Engineer: The target is an RES domain-containing protein, with this sequence: MPEYIRFQSAAPNRRGTFPGVFALTDGLRQSGRLSAEEVAWMDAVNARAIAAYPYPRSVDPDCYDRVRNPGARSWYLASATDLLAFTADYLTLLDRHDVPWHELRTRTPGRIVYADAVQVIATPHTIDDWPFR

The starting minibinder is: SLEEELERLVELMENAESEEELRRLSAQFERAVERYSRKSGAVNVLFIEIIRPNGKREFIFRFRRRRRRRRR

Here is the predicted structure of the unmutated complex.
């Protein structure tokens, strides 16, 4: 069975959800906390990510639909070493700005509603047992 | 009971003092999950390792029976 990895906020946001690493770094940008150099860096690496990796909603527009797929979230395959290395720079940015995050590892991400070579989108089998929203 | 064995193995994994001990306990846990699933008909629906800021690990697991359900 493959192992899956997700990096997410250590604390819930005001809606009670646990955003992933990219949402957290976007939040830093949106709040004006990044230096001009950090913004330029983020724009460059985001452009490379968009060019290199599929955008799941472009393949399945319903993968994050809250009614059909409650609690859906993305997980990297542990074998996706380039994507994991790419993500490490984002985690470093979070650390510099004191944004707390956790690493989750699982072989049971739930029902997989989208999959490609580097990531899956999965919805928990039992939403009431799921410790995060 | 087998449920108690699973809970004890998780407790031991959370308190493992080396990667070798964790690897050994994880193999034991995986075998116990297989035995429990065969005997009970339940499916392991959740097993997550959480790495906390203090360096401690936490594991969460759950089983659910699926045999009589008529959901998708």
């Amino acid at each position: 069975m493959p192992e899956y990895i997700r990096f997410q906020s250590a604390a819930p946001n005001r809606r009670g959800t646990f955003p992933g690493v990219f949402a957290l770094t976007d939040g830093l940008r949106q709040s004006g906390r990044l230096s001009a150099e950090e913004v330029a860096w983020m724009d460059a690496v985001n452009a490379r990510a968009i060019a290199a990796y599929p955008y799941p909603r472009s393949v399945d527009p319903d993968c994050y639909d809250r009614v059909r797929n409650p609690g859906a979230r993305s997980w990297y395959l542990a074998s996706a070493t380039d994507l994991l290395a790419f993500t490490a720079d984002y985690l470093t940015l979070l650390d510099r700005h004191d944004v707390p995050w956790h690493e989750l590892r699982t072989r049971t991400p739930g029902r997989i509603v989208y999959a490609d070579a580097v990531q899956v989108i999965a919805t928990p089998h039992t939403i009431d047992d799921w410790p995060f929203r | 009971s087998l449920e108690e064995e699973l809970e004890r193995l998780v407790e031991l994994m959370e308190n493992a003092e080396s990667e070798e001990e964790l690897r050994r306990l994880s193999a034991q846990f995986e075998r116990a999950v297989e035995r429990y699933s065969r005997k009970s008909g339940a499916v392991n629906v959740l097993f997550i390792e959480i790495i906390r800021p203090n360096g401690k690990r936490e594991f969460i697991f759950r089983f659910r029976r699926r045999r009589r359900r008529r959901r998708r």

Analyst: All structures and binding effects here are computed predictions, with no experimental measurements behind them.

Engineer: The first candidate makes binder substitutions I50T, R52I and R64K. Ile50 rests against target His102, Leu104 and Phe132, Arg52 against His102, and Arg64 against Thr126 while salt-bridging Asp129. What happens?

Analyst: They are expected to hurt badly, and no reliable pose emerges. The smaller, polar threonine may suit the hydrophobic patch poorly, though its effect isn't isolated.

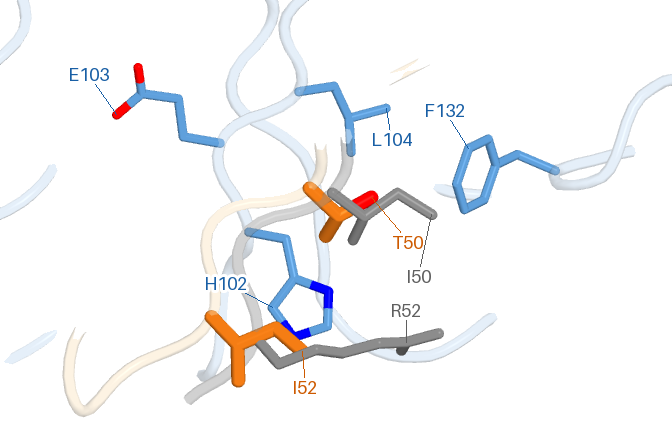
I50T and R52I near target His102, Glu103, Leu104 and Phe132, with old side chains gray, new ones orange and target residues blue. These views use one predicted model apiece and draw its polar contacts as dashes; the discussion ignores those that don't recur across predictions.

Engineer: Back on the starting design, what about E49D, I51S and R62Y? Glu49 and Ile51 pair backbones with target Arg105 and Glu103, and Arg62 touches target Asp129.

Analyst: This too is expected to hurt greatly, leaving the placement uncertain. Aspartate and serine favor extended backbones less, which could weaken that pairing.

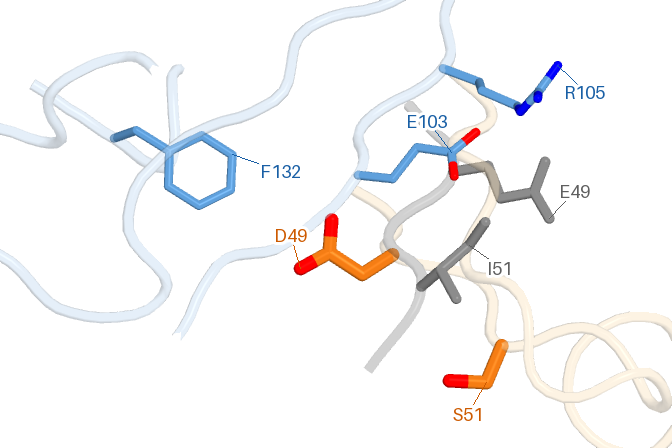
E49D and I51S laid onto the earlier pose, by target Glu103, Arg105 and Phe132.

Engineer: And I48F, E49D and P53I? Ile48 lies on target Leu104 and Trp130, Glu49 pairs with Arg105, and loop residue Pro53 grazes His102.

Analyst: The trio is expected to hurt severely. There is no dependable pose, but phenylalanine may crowd the site, and Asp49 is again a suspect.

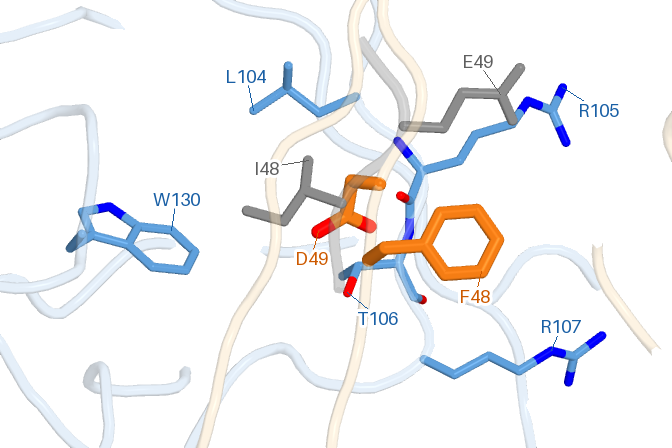
E49D and I48F laid onto the earlier pose, by target Leu104, Arg105 and Trp130.

Engineer: How about V10A, L22F and I48M? Helical Val10 and Leu22 make no lasting target contact, while Ile48 meets target Leu104 and Trp130.

Analyst: They are expected to hurt, and the binder finds no clear position. Flexible methionine may support the strand less well, or the helix changes may disturb the fold.

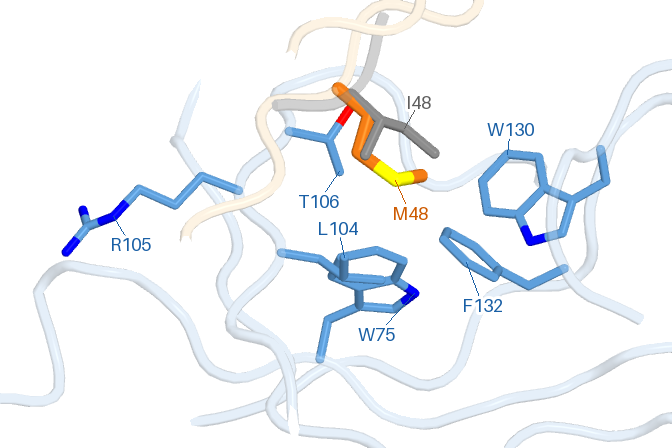
I48M near target Trp75, Leu104, Trp130 and Phe132.

Engineer: What of F47Y and I48V? Phe47 has backbone hydrogen bonds to target Thr106 and Thr108, next to Ile48's contacts with Leu104 and Trp130.

Analyst: Although conservative, the pair is expected to hurt badly. No trustworthy pose results. Valine may underfill the hydrophobic patch, but tyrosine's added hydroxyl could also matter.

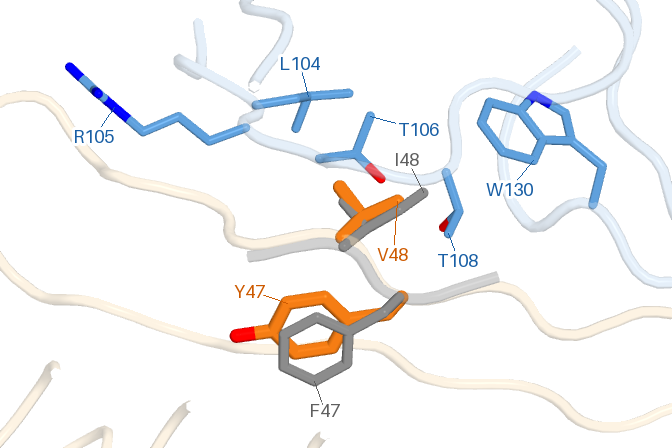
I48V and F47Y near target Leu104, Thr106, Thr108 and Trp130.

Engineer: Consider F47E, I51L and I60M. Phe47's backbone bonds to target Thr106 and Thr108, Ile51's to Glu103, and Ile60, on the binder's second strand, touches target Pro131.

Analyst: This candidate is expected to hurt, with no well-defined pose. Losing two beta-branched residues and an aromatic one might make the binder's strands less stable.

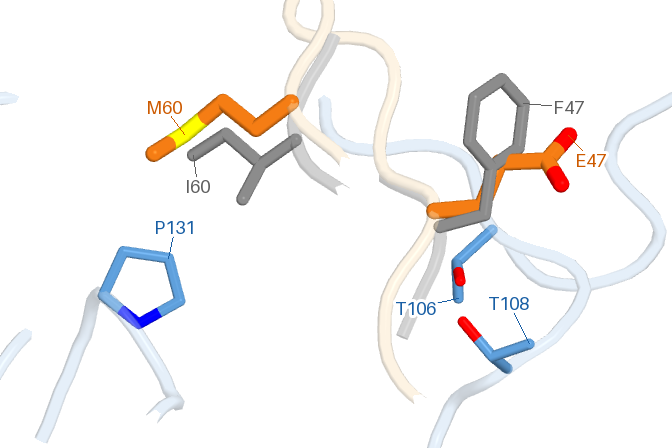
F47E and I60M near target Thr106, Thr108 and Pro131.

Engineer: And V45F with R64H? Val45 grazes target Thr108, His125 and Thr126, while Arg64 touches Thr126 and salt-bridges Asp129.

Analyst: These are expected to help, and the candidate becomes the running best. Phe45 only brushes target Thr108, and His64 hydrogen-bonds to Asp129. Binder Glu30 gains a salt bridge to target Arg107, and Arg62 a hydrogen bond to Asp129's backbone. Target Phe132 now meets binder Ile60 instead of Ile50. The benefit may come from this wider adjustment, so neither substitution gets sole credit.

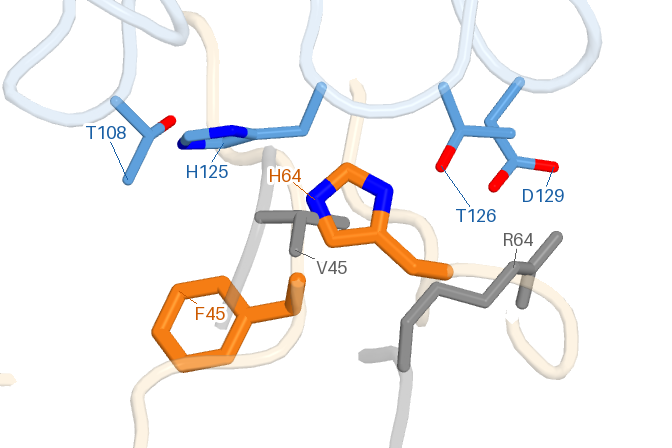
R64H and V45F near target Thr108, His125, Thr126 and Asp129.

Engineer: From there, what about E49W, I51N and R65A? Glu49 pairs with target Arg105 and sits near the target's like-charged Glu3. Ile51 contacts target Glu103 and Arg105, and Arg65 holds Asp129 by a salt bridge and a backbone hydrogen bond.

Analyst: The combination is expected to hurt. Backbone pairing survives, Asn51 adds a hydrogen bond to target Glu103, and Pro53 reaches target Trp101. However, Asn51 loses the Arg105 contact and Ala65 scarcely meets Asp129, which may outweigh those gains.

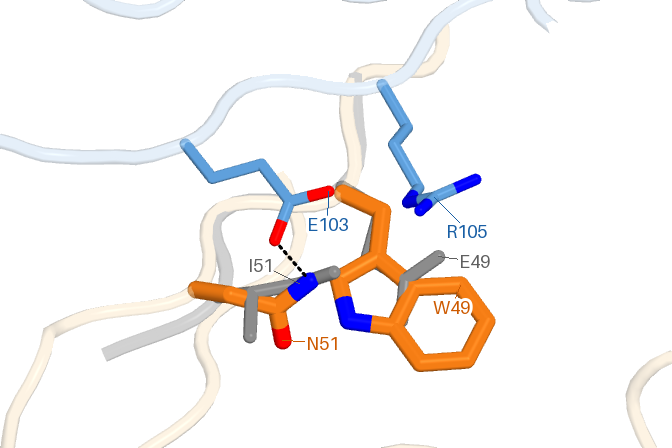
I51N and E49W near target Glu103 and Arg105.

Engineer: What about A32V, H64R and R65P? Helical Ala32 has no stable target contact, while His64 and Arg65 both bond to target Asp129.

Analyst: Together they are expected to hurt. Val32 and Pro65 make no lasting contact, Arg64 lies against target His125, and Phe45 settles onto Thr108. Losing the bonds from both positions to Asp129 is a plausible cause, since proline has neither a charge nor a backbone NH.

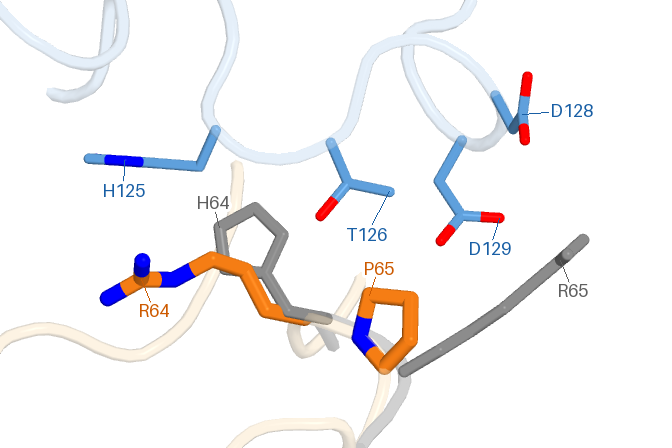
H64R and R65P near target His125, Thr126, Asp128 and Asp129.

Engineer: How do L46T and I51Y fare? Leu46 rests on target Trp130 and Pro131, while Ile51 pairs with Glu103 and touches Arg105.

Analyst: They are expected to help, and both join the running best. Thr46 lightly touches target Thr108, Thr126 and Trp130, and Tyr51 keeps isoleucine's contacts. Binder Ile48 gains target Thr106 and His64 gains Thr126, although the Glu30 salt bridge and two hydrogen bonds to Asp129 disappear. Tyrosine's ring may cover the long Glu103 and Arg105 side chains better, but the contacts don't clearly explain the gain.

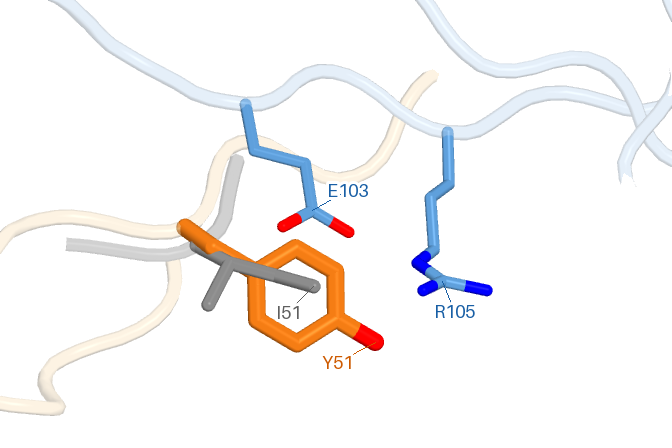
I51Y near target Glu103 and Arg105.

Engineer: And N44H, F47L and H64R? Asn44 has no regular partner, Phe47's backbone bonds to target Thr106 and Thr108, and His64 now touches His125 and Thr126.

Analyst: This set is expected to help and is carried into the running best. His44 meets target His125, Leu47 keeps the backbone bonds, and Arg64 salt-bridges Asp128. Binder Thr46 gains a hydrogen bond to target Thr126, while some packing against Thr106, Leu104 and His102 is lost. A better fit to the target's acidic loop may be responsible. H64R also appears in a losing candidate, so its value may depend on context.

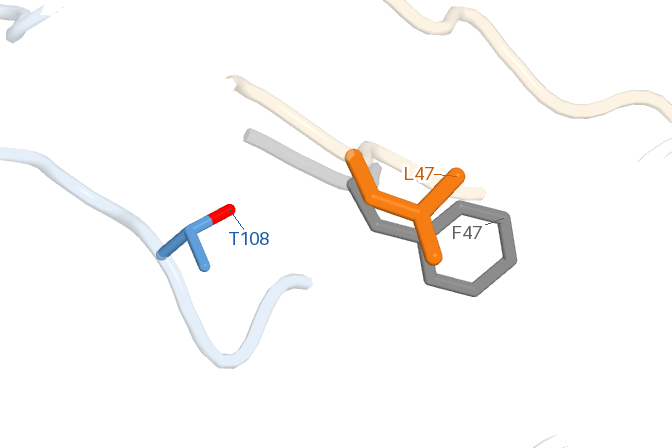
F47L near target Thr108.

Engineer: What happens with F45L and E49P? Phe45 lies against target Thr108, and Glu49 pairs with Arg105.

Analyst: The pair is expected to hurt. The pose changes, and neither new residue keeps a steady target contact. Proline cannot donate a backbone hydrogen bond, so it probably interrupts the strand pairing.

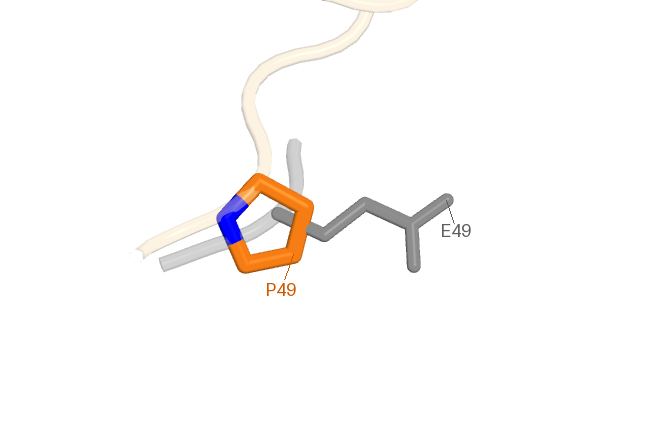
E49P with the old binder laid onto the new pose, and no target residue close enough to draw.

Engineer: And E49M with R52K? Glu49 has that backbone bond to target Arg105, and Arg52 only skims target His102.

Analyst: They are expected to hurt greatly. Met49 keeps the bond and adds packing on Arg105, Lys52 rests on His102, and binder Glu30 and Ile50 regain target Arg107 and Leu104. Binder Ile48 does lose target Trp75, which may matter, but the contacts hardly explain so large a drop.

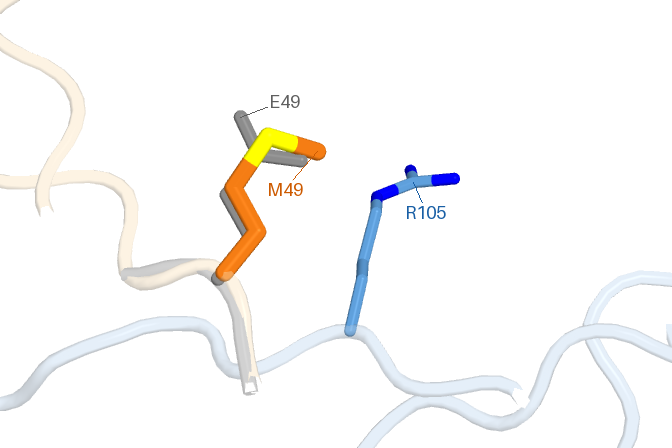
E49M near target Arg105.

Engineer: What about E49I and R62T? Glu49 pairs with target Arg105, while Arg62 touches Thr126 and salt-bridges Asp129.

Analyst: This candidate is expected to hurt badly. Ile49 retains the pairing, and Thr62 hydrogen-bonds to Thr126 and touches Asp129, but cannot form a salt bridge. That loss may contribute, as may binder Ile48 again leaving target Trp75.

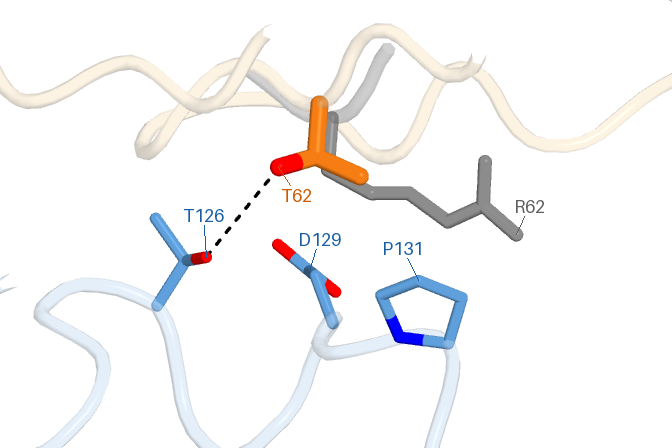
R62T near target Thr126, Asp129 and Pro131.

Engineer: How about E49M and Y51I? Glu49 pairs with target Arg105, and Tyr51 pairs with Glu103 while lying across both.

Analyst: These are expected to hurt severely. Both backbone bonds persist and Met49 rests on Arg105, but Ile51 no longer reaches it. Binder Ile48 loses target Trp75, and Arg62 loses its salt bridge to Asp129, suggesting an effect that spreads along the interface.

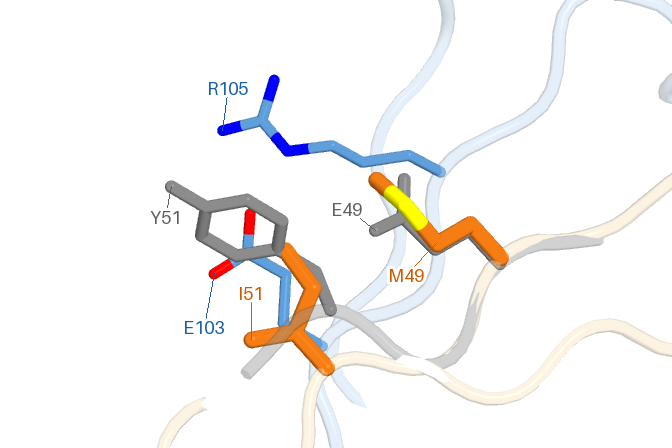
Y51I and E49M near target Glu103 and Arg105.

Engineer: And S26R with E49M? Helical Ser26 has no consistent target contact, and Glu49 pairs with target Arg105.

Analyst: The pair is expected to hurt greatly. Arg26 salt-bridges target Glu3 but presses against the target's like-charged Arg107. Met49 pairs with and touches Arg105, while the Trp75 contact and Arg62's salt bridge vanish again. Repulsion may contribute, although E49M's poor showing with different partners suggests that glutamate matters, perhaps by complementing Arg105's charge.

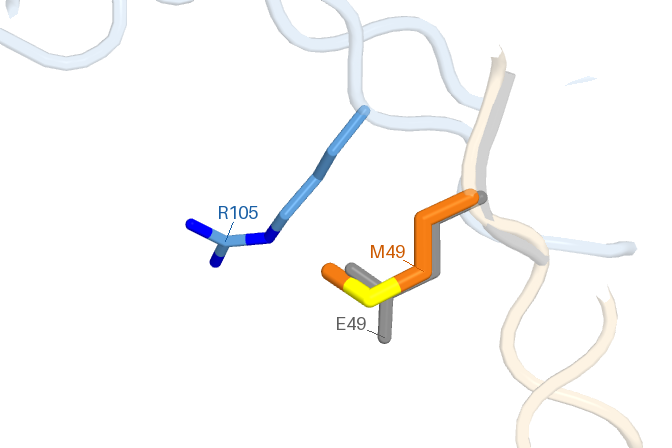
E49M near target Arg105.

Engineer: Which design is best overall?

Analyst: The one carrying N44H, V45F, L46T, F47L and I51Y, with position 64 back to arginine. It is predicted to be far better than the start, with a confidently modelled interface. Its sequence is: SLEEELERLVELMENAESEEELRRLSAQFERAVERYSRKSGAVHFTLIEIYRPNGKREFIFRFRRRRRRRRR

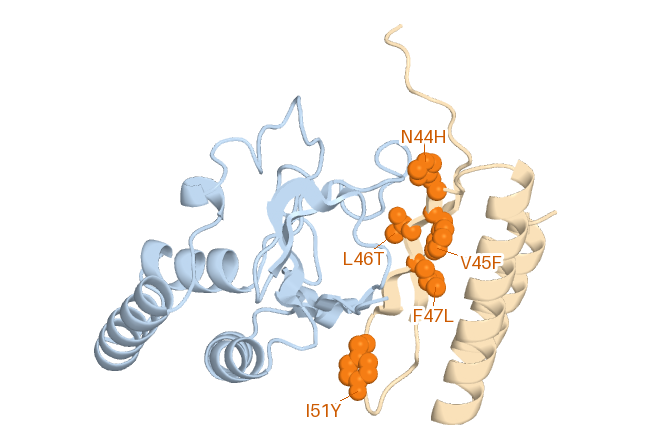
The final complex, with the target pale blue, the binder pale orange and side chains that differ from the start as orange spheres.

Engineer: What does this target want from a binder?

Analyst: The predictions favor an extended binder segment whose backbone at 47, 49 and 51 bonds to target Thr106 and Thr108, Arg105, and Glu103 respectively. Along it, they favor hydrophobic Ile48 against target Trp75, Leu104 and Trp130, Ile50 against His102, acidic Glu49, and aromatic Tyr51 over Glu103 and Arg105. Binder Phe45 covers target Thr108, and leucine serves at 47.

Along the target's acidic loop, they favor binder His44 on His125, a small polar Thr46 bonding to Thr126, hydrophobic Ile60 on Pro131 and Phe132, and positive Arg62 and Arg64 opposite Asp129 and Asp128.

They disfavor proline in the pairing strand, small polar residues at 50 or 51, and replacing Ile48, Glu49 or Arg62. Every candidate combines substitutions, so each single-position preference remains an inference.